Biochemist: A tryptophan on a loop, with acidic residues nearby, marks this site on a nuclease A inhibitor family protein from the Leptolyngbya group. We start with a 79-residue helical minibinder.

Target: MQKKYQTQELVTLLQRLVEGLTWMSETDASLHVVYWDNSMVIKSSEQLLQQTQHPLTAVVGVEEVDQFFEPAVTEQDWFGEEEKETAARYRSLLSVLRQHLSHLKVYRVGEVEIDVYVLGRTEADSVVGIATQIVET

Starting binder: NLSKREKEILEIMAGLNSPFEFSQIKKYLKKQGLSPEELEFLERVLDKFRELWKKMGKPKITKKEGEEIVAEAVKEVMQ

What is the evidence?

Structural biologist: Every structure and binding effect here is computed, and none is measured. Each design makes substitutions in the binder and is compared with the working design, the best so far.

Biochemist: Take I12L/F20L/S23M/R50Q. On the target, I12 touches W78, S23 meets M24 and S25, and R50 binds E26 and T137. F20 nestles among target W23, M24, P71, A72 and Y90. Would this mature affinity?

Structural biologist: No, predicted affinity erodes. L20 misses target Y90, and Q50 only grazes E26. L12 keeps W78, while M23 trades S25 for T27. An underfilled pocket may contribute, but no substitution is isolated.

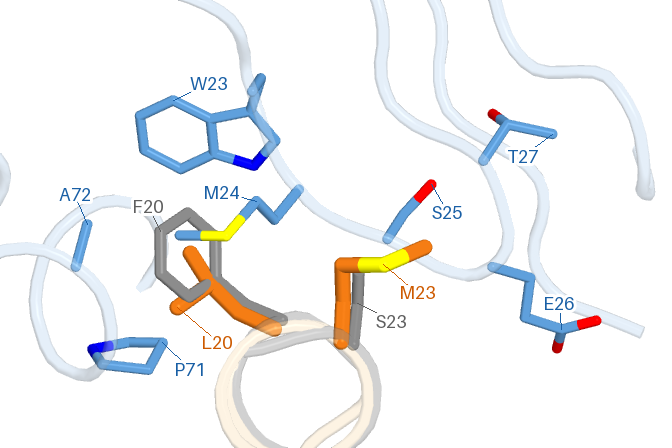
F20L and S23M near target W23, M24, S25, P71 and A72, with old side chains gray, new ones orange and target residues blue. Only one of the repeated predictions is pictured each time, with dashes for its possible hydrogen bonds; the text counts only contacts that most of the models share.

Biochemist: K54, on helix 3, lies against target T137 and hydrogen-bonds to its backbone. Does the binder attach better after K54H?

Structural biologist: No, it is expected to attach less well. Histidine keeps those contacts, though binder Y28 loses its hydrogen bond to target W78. The contacts offer no clear explanation.

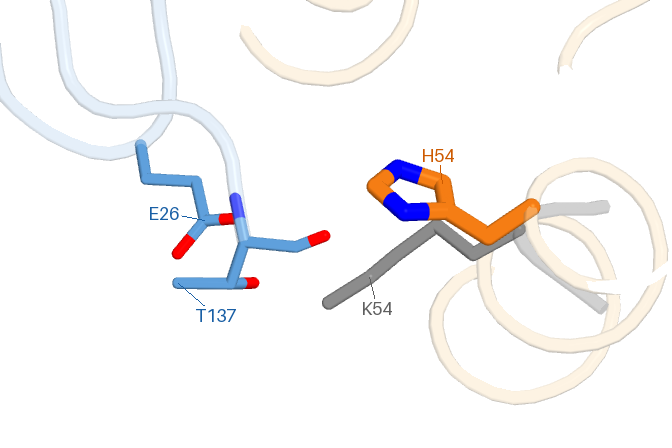
K54H beside target E26 and T137.

Biochemist: Y28, on helix 2, rests on target W78 and hydrogen-bonds to its backbone. Is Y28E deleterious?

Structural biologist: Yes, severely so in the prediction. Glutamate still touches W78 but loses the hydrogen bond and approaches target E83. Charge repulsion probably compounds the loss of the ring.

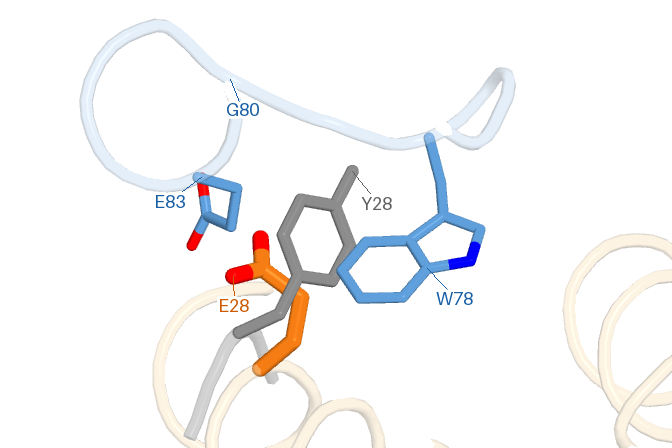
Y28E with target W78, G80 and E83.

Biochemist: Consider P19M/K27N/R50E/K54R. On the target, P19 touches E136, K27 meets M24 and pairs with D28, R50 pairs with E26, and K54 holds T137. Does affinity mature?

Structural biologist: No, predicted affinity falls sharply. The binder cannot be placed reliably, so there are no new contacts to read. Removing positive charges and adding a glutamate plausibly suits this acidic surface poorly.

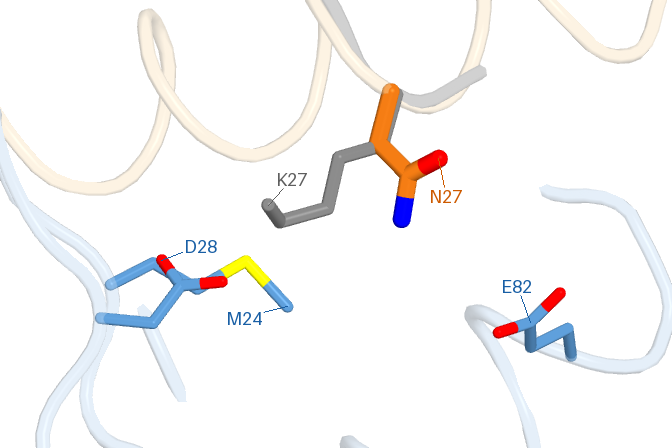
K27N, laid onto the earlier design's pose, near target M24, D28 and E82.

Biochemist: Y28R also replaces the tyrosine against target W78. Is attachment better?

Structural biologist: No, modelled attachment is weaker. R28 touches W78 without the backbone hydrogen bond, and forms a salt bridge with target E83 while binder K31 loses its own. The milder penalty than with glutamate suggests that charge matters, but cannot replace the ring.

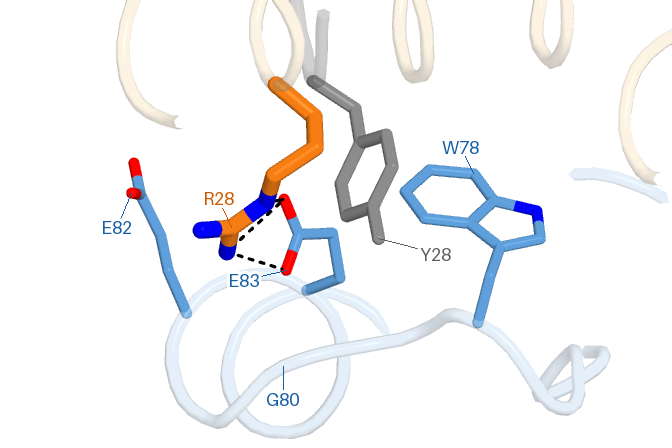
Y28R with target W78, E82 and E83.

Biochemist: R50, on helix 3, forms a salt bridge with target E26 and a hydrogen bond with T137. Is R50N deleterious?

Structural biologist: No, it is predicted to be neutral. N50 makes no lasting target contact, but binder K54 takes up the bridge to E26, which may compensate. The working design stays unchanged.

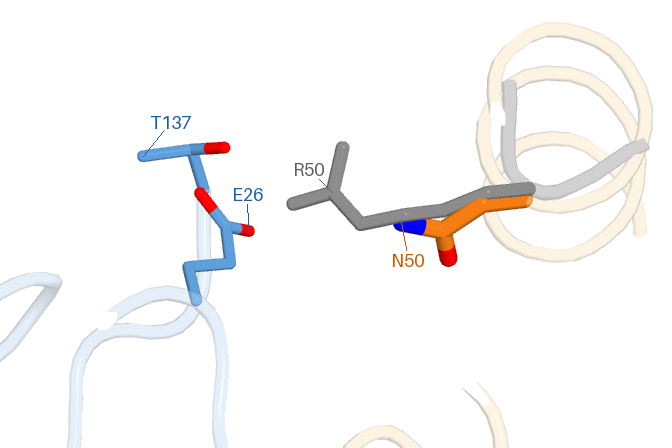
R50N near target E26 and T137.

Biochemist: Now E21D/I25L/K31Q/K54R. On the target, E21 touches P71, I25 touches W78, K31 pairs with E82 and E83, and K54 holds T137. Is this affinity-maturing?

Structural biologist: No, computed affinity stays about flat, so we keep the starting sequence. L25 and R54 preserve the old contacts, while D21 hydrogen-bonds to target Q76 and Q31 to E82. Gains and losses may cancel. Binder Y28 loses its hydrogen bond here too, so that loss alone is unlikely to explain K54H.

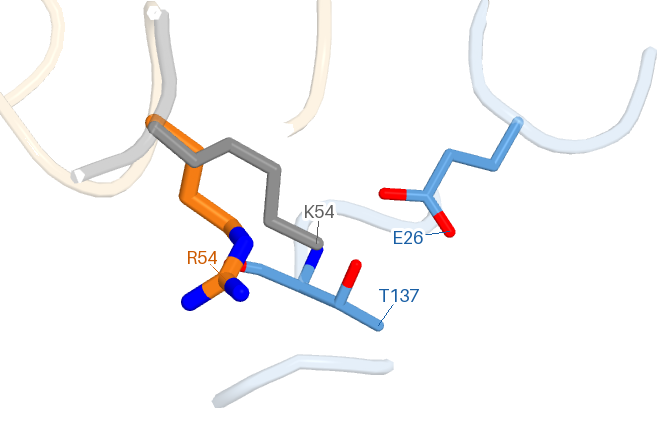
K54R beside target E26 and T137.

Biochemist: F20M/E21D/S23R/K27E changes helix 2, where F20 fills its pocket, E21 touches target P71, S23 meets M24 and S25, and K27 pairs with D28. Does it attach better?

Structural biologist: No, predicted attachment is much weaker. M20 misses target Y90, D21 only brushes Q76, and E27 loses steady contact. R23 takes over D28 and bonds to the S25 backbone, but that apparently cannot offset the lost ring and reversed charge.

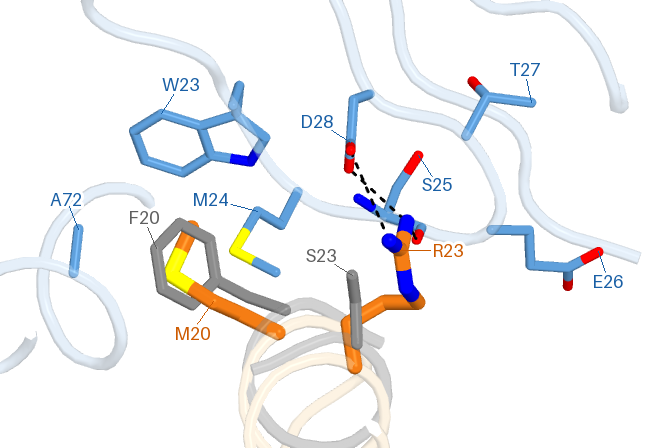
F20M and S23R near target W23, M24, S25, D28 and A72.

Biochemist: In the working design, S18 and E21 touch target P71, P19 touches E136, and Y28 lies on W78. Is S18W/P19N/E21Y/Y28K deleterious?

Structural biologist: Yes, strongly, as modelled. W18 reaches target E70, and Y21 hydrogen-bonds to P71, T74 and Q76, but N19 makes only glancing contacts. K28 takes target E83 from binder K31, much as arginine does. Losing the ring at 28 is a plausible contributor.

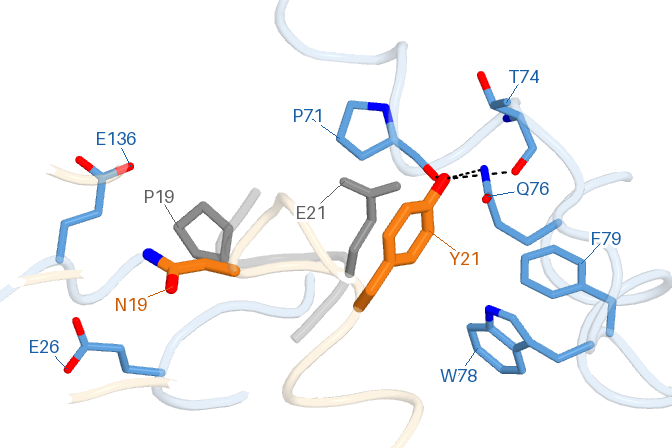
E21Y and P19N near target P71, T74, Q76, W78 and E136.

Biochemist: What about I12L/E21W/K54F/K60Q? The old residues meet target W78, P71, T137 and E70, respectively, K60 through a salt bridge. Does affinity mature?

Structural biologist: No, computed affinity erodes badly. W21 lodges among target residues including M24, W78, F79 and Y90, and the binder shifts. F54 leaves T137 for E26, Q60 scarcely reaches E70, and L12 keeps W78. The bulky tryptophan may displace the helix, though the other substitutions cloud this.

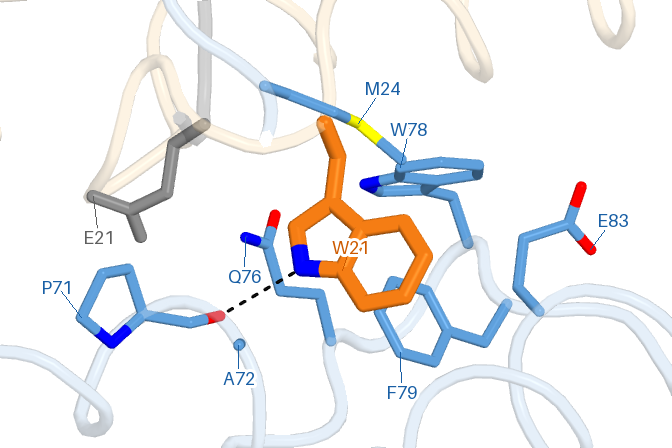
E21W among target M24, P71, A72, W78, F79 and E83.

Biochemist: F20N alone replaces the ring between target W23, M24, P71, A72 and Y90. Is attachment better?

Structural biologist: No, it is expected to be far poorer. N20 touches P71 and hydrogen-bonds to the M24 backbone, but abandons the rest of the pocket. A small polar group probably cannot make up for buried hydrophobic surface.

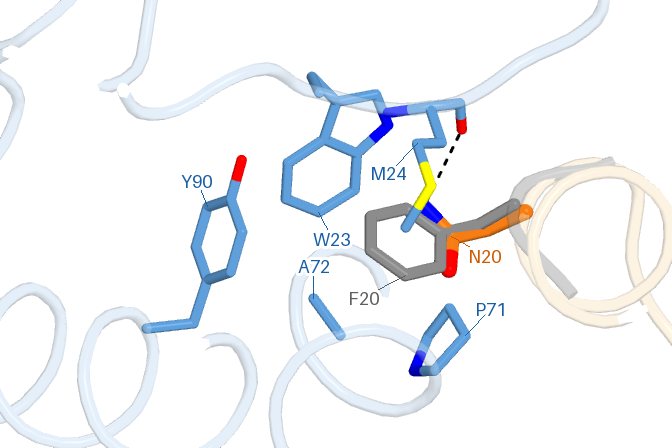
F20N with target W23, M24, P71, A72 and Y90.

Biochemist: K31, on helix 2, forms salt bridges with target E82 and E83. Is K31R deleterious?

Structural biologist: No, it is predicted to be advantageous, and it enters the working design. R31 lies against E82 and pairs with E83, which binder Q24 now touches too. Arginine's broad, flat charged group may fit this acidic helix better.

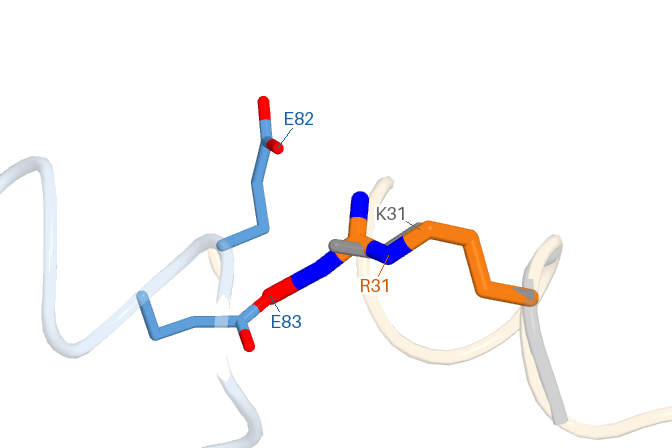
K31R with target E82 and E83.

Biochemist: Would R31N, replacing that arginine beside target E82 and E83, mature affinity?

Structural biologist: No, modelled affinity erodes. N31 hydrogen-bonds to E82 but loses E83, probably lacking both reach and charge. R31 stays.

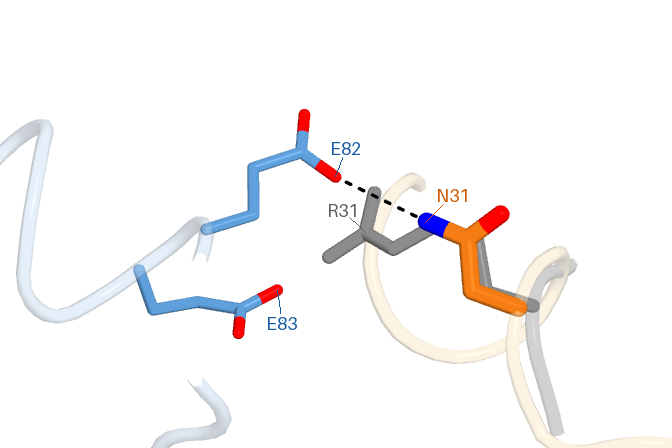
R31N with target E82 and E83.

Biochemist: Next is I25F/Y28W/K58R/V74A. I25 touches target W78, and Y28 now touches W78 and E83. Neither K58, in a loop, nor V74, on helix 4, has a steady target contact. Does it attach better?

Structural biologist: Yes, predicted attachment improves, and all of these join the working design. F25 and W28 both rest on target W78, and W28 hydrogen-bonds to its backbone while still touching E83. R58 bonds to the T137 backbone, and A74 stays clear. Broader aromatic packing may help, but the credit cannot be divided.

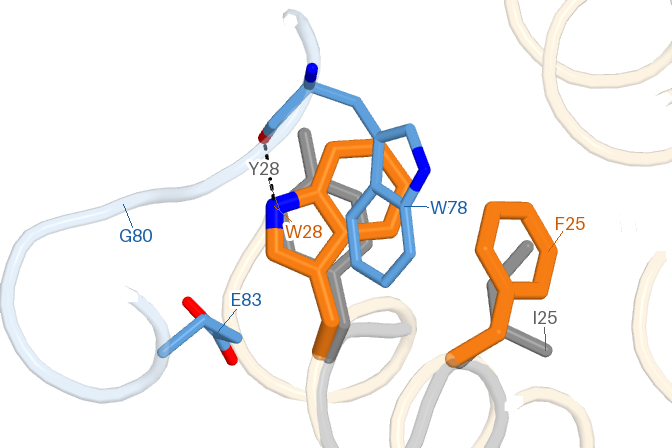
Y28W and I25F with target W78, G80 and E83.

Biochemist: F20 still sits among target W23, M24, P71, A72 and Y90. Is F20W deleterious?

Structural biologist: No, it is computed to be neutral. W20 keeps those partners and adds target T86, while binder P19 and E21 lose contact with S25 and P71. The pocket seems to accept either ring, and F20 stays.

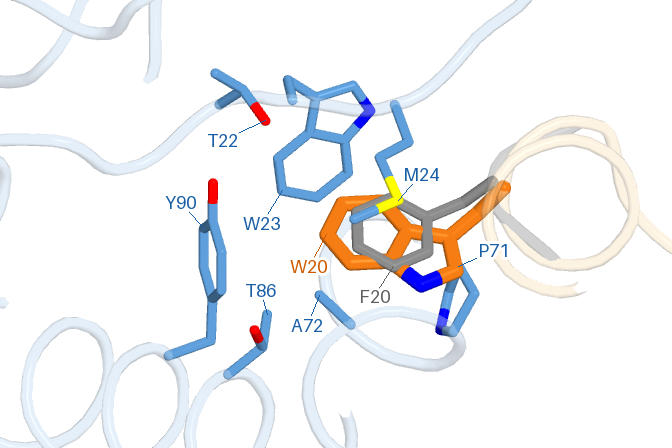
F20W with target W23, M24, P71, A72, T86 and Y90.

Biochemist: Q24, on helix 2, lies against target M24, F79 and E83. Is Q24Y affinity-maturing?

Structural biologist: No, predicted affinity drops steeply. Y24 adds target W78, but binder F20 loses Y90 and W28 loses E83. The ring probably crowds the middle of the interface and unseats its neighbours.

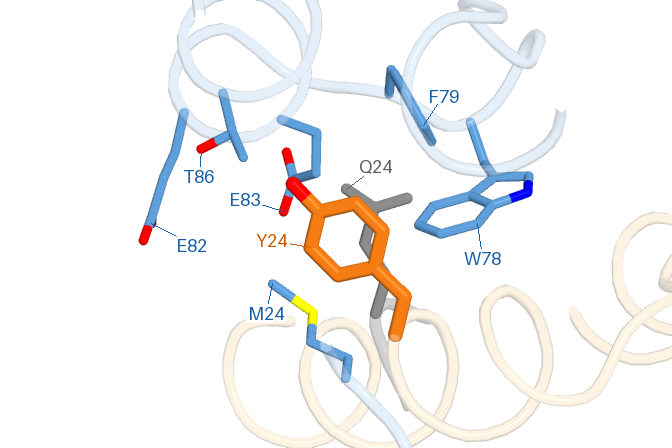
Q24Y among target M24, W78, F79 and E83.

Biochemist: F25 rests on target W78. Does the binder attach better after F25V?

Structural biologist: No, about as before in the prediction, so F25 stays. Valine still touches W78, though binder K54 loses its bond to the T137 backbone. This suggests that the ring at 25 is not the main source of the earlier gain.

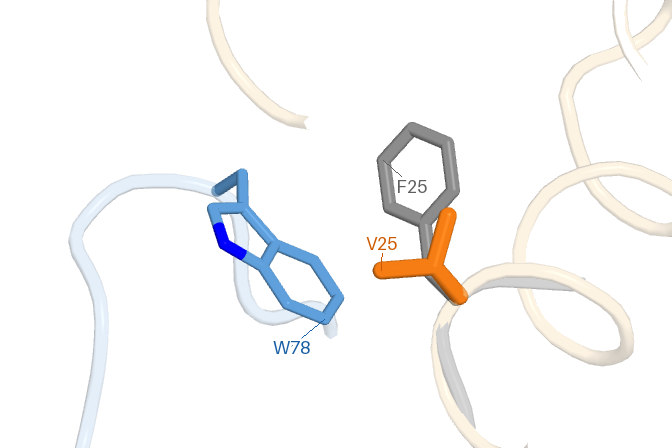
F25V beside target W78.

Biochemist: Consider F20M/S23E/R31I/R50Q. F20 fills its pocket, S23 touches target M24, R31 pairs with E82 and E83, and R50 now only grazes E26. Is this deleterious?

Structural biologist: Yes, it is predicted to be deleterious. M20 again misses target Y90, E23 lies along M24, S25 and E26, and I31 and Q50 make no lasting contact. The single substitutions point toward positions 20 and 31 as likely causes.

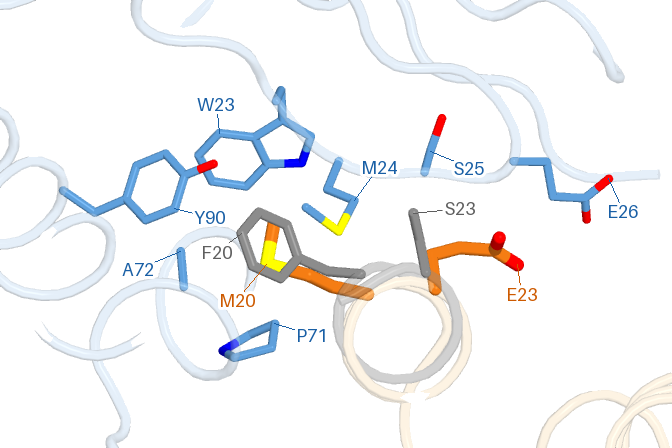
F20M and S23E near target W23, M24, S25, E26, P71 and Y90.

Biochemist: Which design comes out best overall?

Structural biologist: The one carrying I25F/Y28W/K31R/K58R/V74A, with a confidently modelled interface and better predicted binding than the start.

Final binder: NLSKREKEILEIMAGLNSPFEFSQFKKWLKRQGLSPEELEFLERVLDKFRELWKKMGRPKITKKEGEEIVAEAAKEVMQ

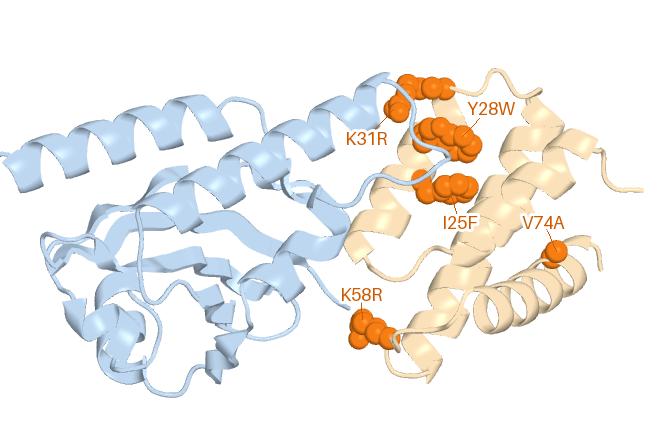
The whole final complex, with the target pale blue, the binder pale orange and side chains that differ from the start as orange spheres.

Biochemist: What does this target want from a binder?

Structural biologist: The predictions favor an interface carried by helix 2. Position 20 wants phenylalanine or tryptophan, filling the pocket as far as target Y90. Position 28 wants an aromatic that can also hydrogen-bond to target W78, while 25 accepts hydrophobic side chains of various sizes. Glutamine suits 24, and arginine at 31 suits target E82 and E83.

Around the edge, the best design has K27, K54 and K60 facing target D28, E26 and E70, and R58 at T137, although their separate contributions are uncertain. R50 appears dispensable.

The predictions disfavor a small polar residue at 20, a charge at 28, tyrosine at 24, asparagine at 31 and histidine at 54. Large rings at 21 and new glutamates facing the acidic surface also look risky, though that evidence comes mostly from combined substitutions.